The target is bacterial D-alanine–D-alanine ligase.

Target sequence: MGKWTGKKVAVLYGGRSSEREVSLRTGAACADALRARGHDVTLVDVDAELPARLRELRVDVAFVALHGRWGEDGCVQGLLECMGIPYTGSGVTASAMGMDKTVSKAIFKALGLDVIEYRAFPPARAAEIDLRDLPFGVPCVVKPAGEGSSVGVQIVKDAARLADACREAARYKGDVVVERYVKGTEVNVAVLEGKALGAIEIAPANEFYDYAAKYTAGTTRYYYPARIPEAHASRVMAAAEAAHRGLGCSGVTRVDFIVAPDGTPFILEVNTLPGMTATSLVPKIAAGLGLAFPELCERILDGAALKA

Starting minibinder sequence: LPDLSGLPKEAYYIVDEDADGNTKYTFTFIYPSGRVVRLTVRILAENPDPADEARLDEYYALFRRMRQRVR

A model of the two together, with the target as the first chain:
Amino acid sequence: MGKWTGKKVAVLYGGRSSEREVSLRTGAACADALRARGHDVTLVDVDAELPARLRELRVDVAFVALHGRWGEDGCVQGLLECMGIPYTGSGVTASAMGMDKTVSKAIFKALGLDVIEYRAFPPARAAEIDLRDLPFGVPCVVKPAGEGSSVGVQIVKDAARLADACREAARYKGDVVVERYVKGTEVNVAVLEGKALGAIEIAPANEFYDYAAKYTAGTTRYYYPARIPEAHASRVMAAAEAAHRGLGCSGVTRVDFIVAPDGTPFILEVNTLPGMTATSLVPKIAAGLGLAFPELCERILDGAALKA
Amino acid sequence: LPDLSGLPKEAYYIVDEDADGNTKYTFTFIYPSGRVVRLTVRILAENPDPADEARLDEYYALFRRMRQRVR
């Protein structure tokens, strides 16, 4: 019997970020899963009336199914703390730090984790950034500091394109971050309650030599287990646990890496509210270990607490 | 179901996801003899067929069992 059985559970979804549609799907899937486990669930589409709505419903606990700005960055977490409503996932501090790549990278370095060499610039300097600012040169990766995982991200192979890439990143939230390009295996690790569940490899569509798959735009391939030596997989999962703990995360996170050929697990970011549709990465990893989606959602709900 | 008898030496699965979130799961079992068994199911992101979802659950259960048998 789950910790919150017999209590009023609100699944907070939707919201106003650019990730609204994914959040609606995440929330609906999680609500169905929690109802299948016997929980009393109301879906609450988040807007400015959220505090009044939560009081009217007499909510006991919130399952946060929001993504992106306002839902993943400490804002809704701070609201729930002020209302005294226990909630799933990371608290205010961990969410805010995890959402900002420059803050996260500083913490990762302090923890002794492997961080790709990078430089960060105010958006106002975007037009002025050139190779003199970048001791590692090209190829490099340009991204905004304050957006989600793939938002505004460009690989720059030609120095002539650097200024344009930086101007584009400057249109998004936060500093412009320029990283050395690292060739390696992209690996995501799901961490639940401080323990790594497993590691999945993400391969870009252009790595597929199946002729039909090669020409399917937007196709992504995942491998479970990741195609890396077991020693490298153990190392990246330990690094994921250290990052989750070091940021003060709780509940479920997804920690993203580039694993170099020598096994160095270069950490990219921690996602404190990873996608939770049945086809999302965390559920894929959990299913590979025999943890079904309803049970995963209930374990996340069981961990709900005030954290401030 | 294809012949899954014996002890596989390797078991893994691949997920192919398109821009709309539709997925194809391929579970692969490789045997010491060189025999390869693949199980495939497709899941739509919106309005998935319950029969396909049930088949995916079955394939995950088989995969978990086979992974335990890999040395």

All structures and outcomes described here are computed predictions, and none has been measured in an experiment.

The first variant carries Y13W, in the binder's first strand, and ranks about level with the starting design, which remains the baseline. Y13 lies against target Y224, pairs with it through a backbone hydrogen bond, and also hydrogen-bonds to the backbone of target K284. Tryptophan keeps the Y224 contacts but trades the K284 bond for packing against target I200 and K284, while binder R64 picks up target G288. The gains and the loss may roughly cancel.

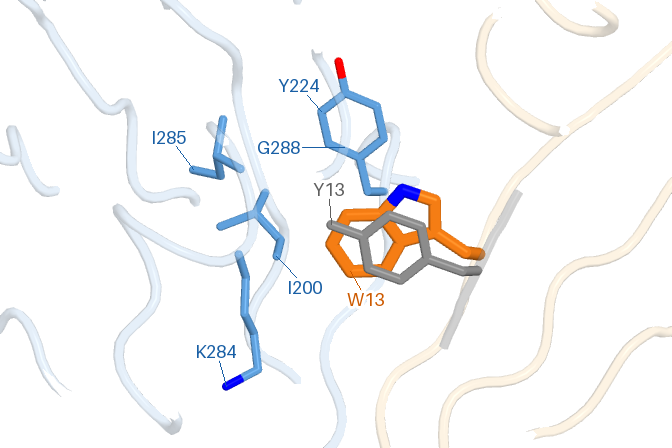
Y13W beside target I200, Y224, K284, I285 and G288, with the old side chain in gray, the new one in orange and target residues in blue. Each close-up shows one of several predicted models, with close polar atoms joined by dashes; some don't hold up in repeat predictions, and the text doesn't count them.

With I43T, in the binder's third strand, computed binding is essentially unchanged, and the mutation is not kept. Neither side chain makes lasting contact with the target. Elsewhere, binder E17 gains packing against target T279 and a salt bridge to target K284, without evident benefit.

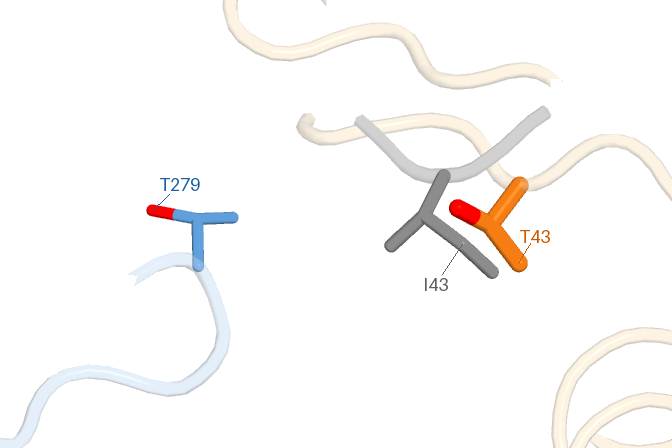
I43T, shown with target T279.

V15T, in the first strand, makes the modelled interaction weaker, so valine stays. Both residues pair with the backbone of target Y222, but valine also packs against that tyrosine, whereas threonine leans on target K284. Threonine is close to valine in shape, with a hydroxyl in place of a methyl, which suggests that the spot beside the aromatic ring prefers a nonpolar group.

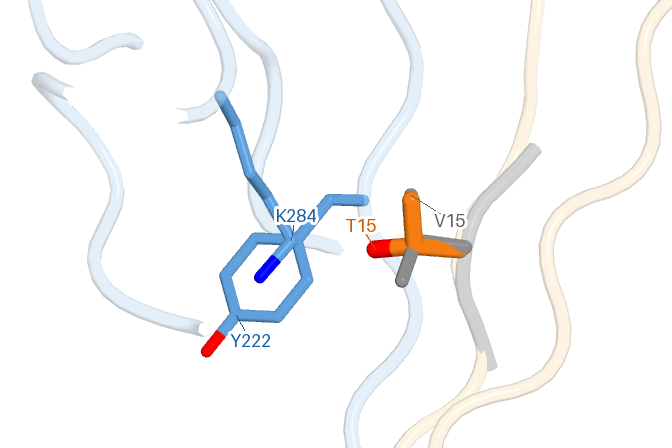
V15T next to target Y222 and K284.

The first-strand mutation Y13F ranks higher and becomes the baseline. Removing the hydroxyl gives up the hydrogen bond to the backbone of target K284, but the pairing and packing with target Y224 survive. Both F13 and binder F63 now rest against target G288. A plain phenyl ring may settle against this glycine, where the target's helix backbone is exposed, more easily than the more polar tyrosine or the bulkier tryptophan.

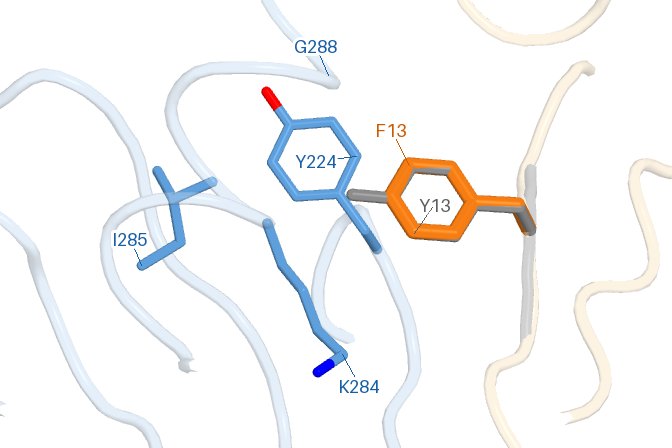
Y13F among target Y224, K284, I285 and G288.

Computed binding goes down with D16A, further along the same strand, and the baseline keeps its aspartate. D16 forms a salt bridge with target R221, while alanine only grazes target T219, T220 and R221. The neighbouring binder residue, E17, also loses its hydrogen bond to target Y222. The missing charge pair is a likely cause of the drop.

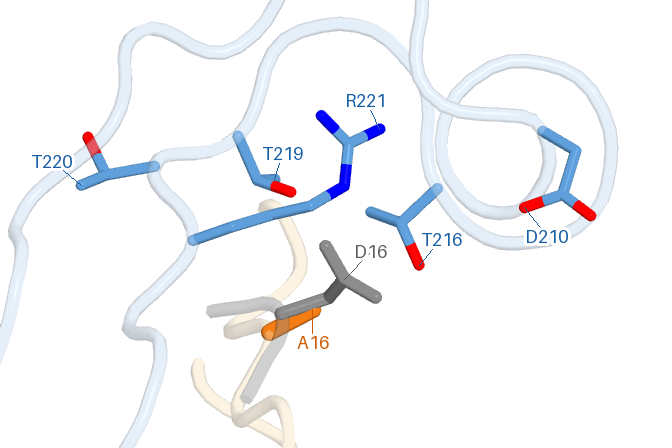
D16A with target D210, T216, T219, T220 and R221.

D16G, at the same position, ranks far worse than the baseline and is discarded. The salt bridge to target R221 again disappears, leaving only faint contact with target Y215 and T220. This time binder E17 loses its backbone pairing with target T220 as well as its bond to target Y222. Glycine is flexible and a poor strand former, so it probably adds a loosened strand to the cost of losing the charge.

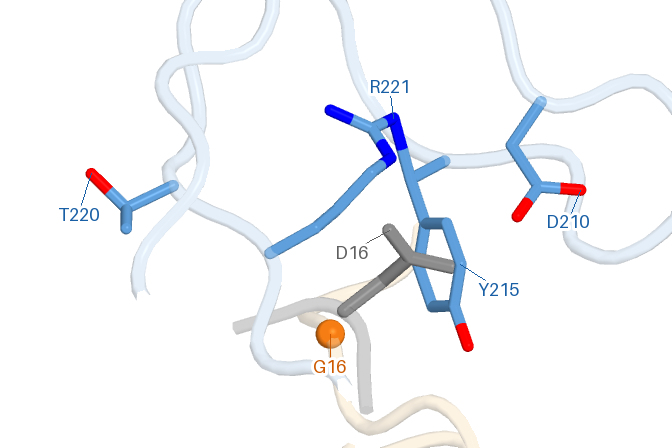
D16G with target D210, Y215, T220 and R221.

In the binder's helix, R64K leaves the modelled interaction about as strong as before and is not adopted. Lysine lies against target L289 and G290, just as arginine does in the baseline. One long, positively charged side chain seems to serve as well as the other.

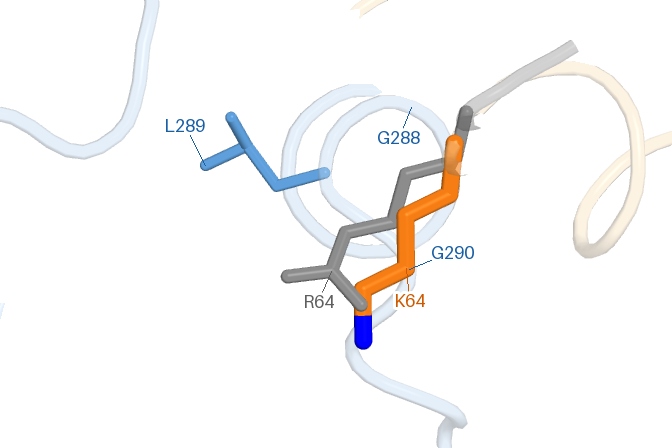
R64K near target G288, L289 and G290.

R64Q has no appreciable effect on the ranking, so the baseline stands. Glutamine is uncharged, yet it covers the same target residues, L289 and G290. This suggests that the positive charge contributes little here.

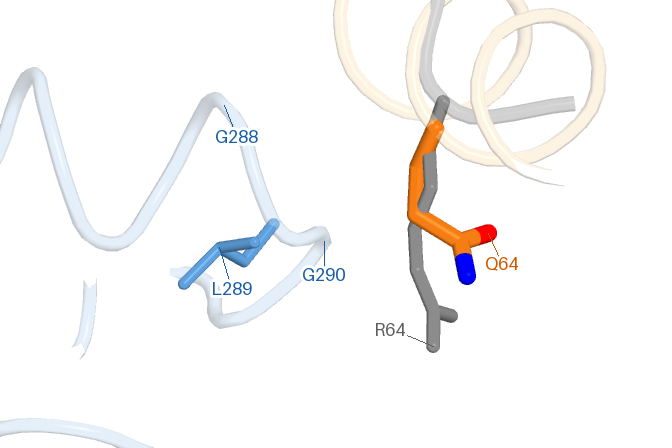
R64Q near target G288, L289 and G290.

The D18T variant, in the first strand, ties with the baseline and is set aside. Aspartate and threonine both merely brush the target's loop at G218 and T219. Unlike binder D16, this aspartate has no salt bridge to the target, which may be why its charge is dispensable.

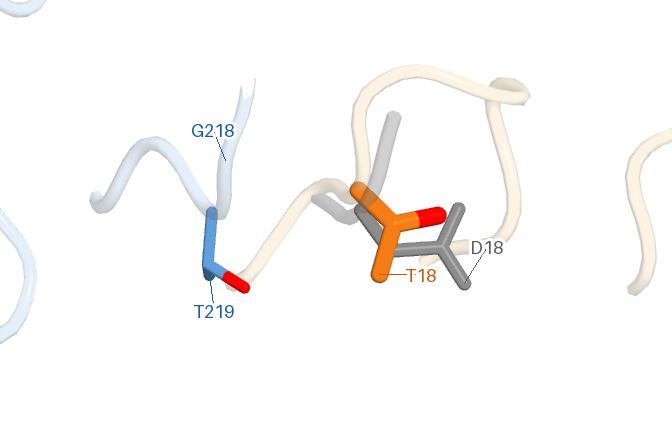
D18T alongside target G218 and T219.

Shortening a first-strand side chain with I14V leaves computed binding about where it is, and isoleucine is retained. Valine packs against target R221 and Y223 as isoleucine does. Both are nonpolar, β-branched residues suited to a strand, and the extra carbon apparently adds little.

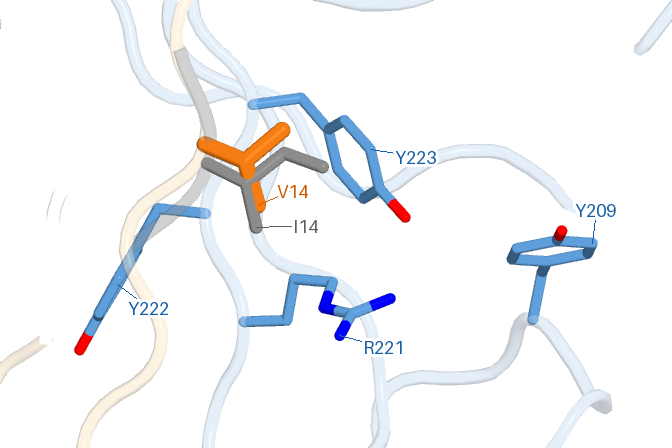
I14V with target Y209, R221, Y222 and Y223.

F63D, in the binder's helix, is predicted to destabilize the complex and is rejected. The F63 ring sits against target Y224 and G288, the same residues that binder F13 touches, whereas aspartate holds no consistent contact with the target. Binder R67 gains packing against Y224, but this does not make up the difference. A short, charged side chain is probably a poor cover for this largely nonpolar patch.

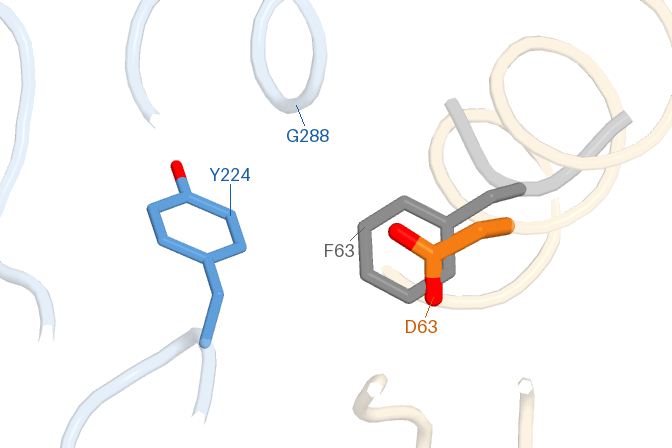
F63D, shown with target Y224 and G288.

The ranking hardly moves with Y12F, in the first strand, and the baseline is unchanged. Either ring makes only glancing contact with target Y224 and P225. The chemical change is the same as in Y13F, but here it seems too peripheral to matter.

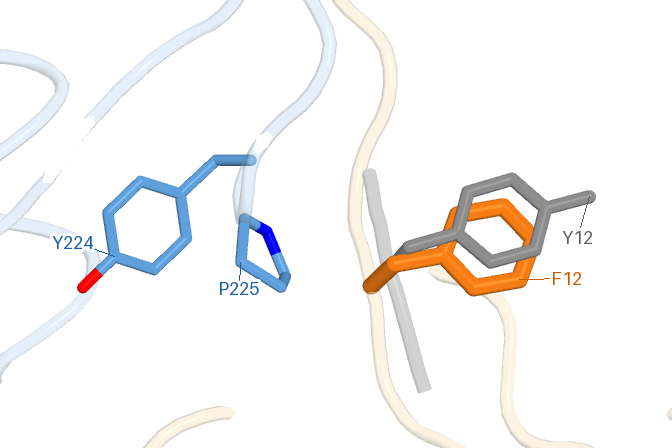
Y12F beside target Y224 and P225.

With R64Y in the helix, the modelled interaction gets stronger, and the mutation joins Y13F in the baseline. Tyrosine touches target L289 and G290, as arginine, lysine and glutamine all do, so the contact partners alone do not explain the gain. A broad, rigid ring may cover that surface better than a flexible chain. Elsewhere, binder D16 adds packing against target R221, while binder E17 loses its backbone pairing with target T220 and its hydrogen bond to target Y222.

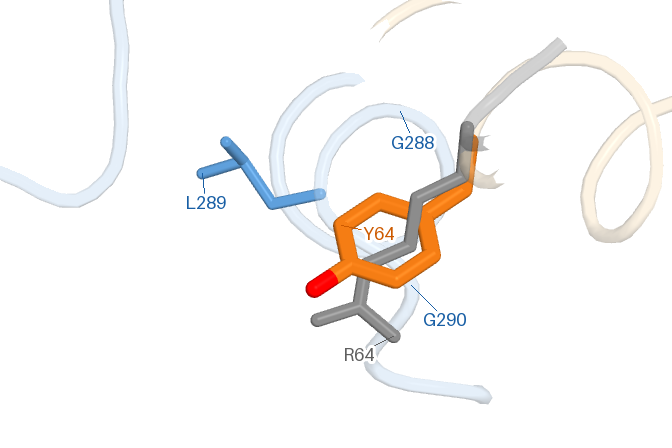
R64Y near target G288, L289 and G290.

Computed binding goes up with T23Q, in the binder's second strand, and this mutation is also carried forward. Threonine scarcely reaches target T279. The longer glutamine packs against it and hydrogen-bonds both to its backbone and to target K284. Binder E17 also recovers its bonds to target T220 and Y222 and now packs against Y222. The reach of the amide plausibly accounts for the improvement, though the restored E17 contacts may share in it.

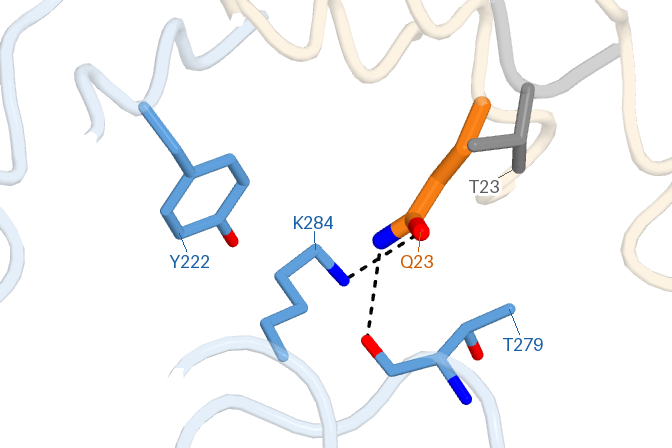
T23Q with target Y222, T279 and K284.

E53M, in the helix, ranks about the same as the baseline and is not taken up. Glutamate has no persistent contact with the target, while methionine reaches A278 in a target loop. That added packing may be too small to make a difference.

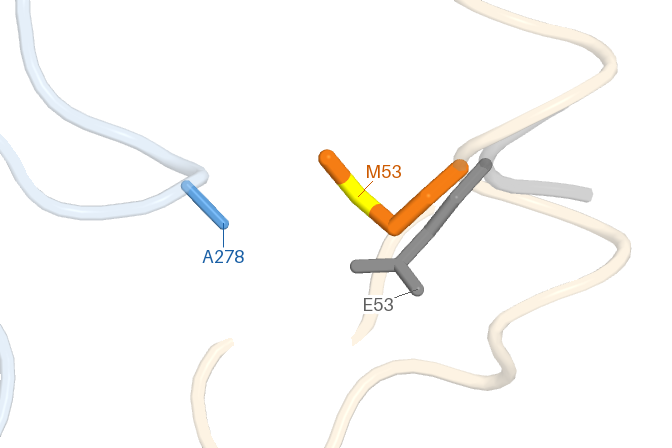
E53M next to target A278.

In a binder loop, L7D is predicted neither to stabilize nor to destabilize the complex, and leucine stays. Neither residue engages the target in a sustained way, which probably explains why so large a change in chemistry is tolerated.

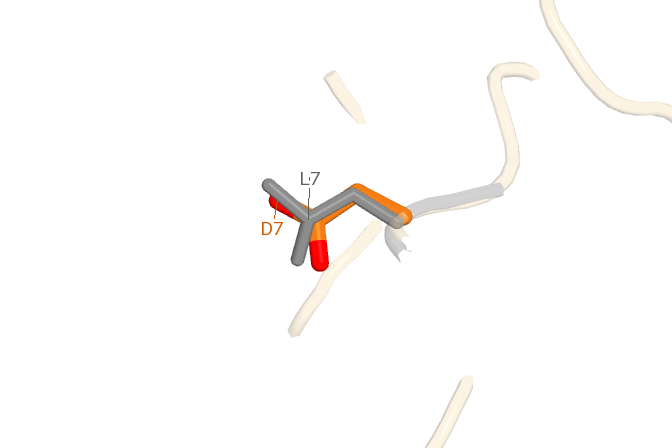
L7D, with no target residue near enough to be drawn.

The best design overall combines Y13F, T23Q and R64Y. It ranks far higher than the starting design, and its interface is predicted with confidence.

Final minibinder sequence: LPDLSGLPKEAYFIVDEDADGNQKYTFTFIYPSGRVVRLTVRILAENPDPADEARLDEYYALFYRMRQRVR

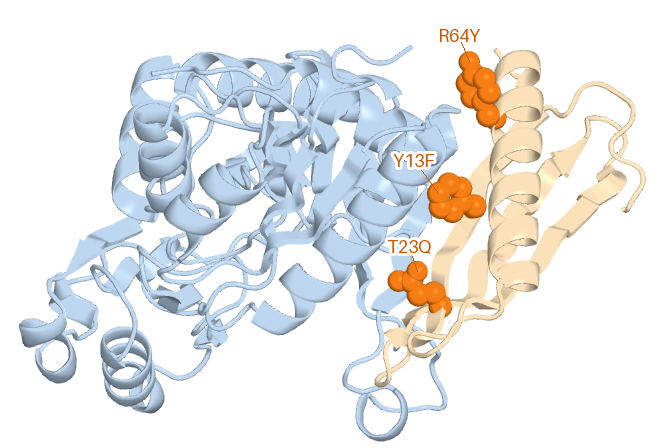
The whole final complex, with the target in pale blue, the binder in pale orange and the side chains that differ from the start as orange spheres.

Against this target, the predictions favor a binder strand that runs along the target's own, with binder positions 13, 15 and 17 making backbone hydrogen bonds to target Y224, Y222 and T220. On that binder strand, position 13 does better with phenylalanine than with tyrosine or tryptophan, and 14 accepts isoleucine or valine. Position 15 prefers nonpolar valine against target Y222, and 16 prefers an aspartate that can pair with target R221.

Around the strand, the predictions favor a long polar side chain, glutamine, at binder position 23 to reach target T279 and K284. They also favor aromatic rings on the binder's helix, with F63 on target Y224 and G288, and Y64 on target L289 and G290. Binder Y25, Y60 and R67 complete the modelled interface at target K284, A287 and P225 respectively, though no variant tests them.

The changes to avoid in the binder are a polar threonine at 15, loss of the acid at 16 (above all to glycine), and a short, charged residue in place of the ring at 63. The mutations tried at positions 7, 12, 18, 43 and 53, which have little or no contact with the target, leave computed binding about the same.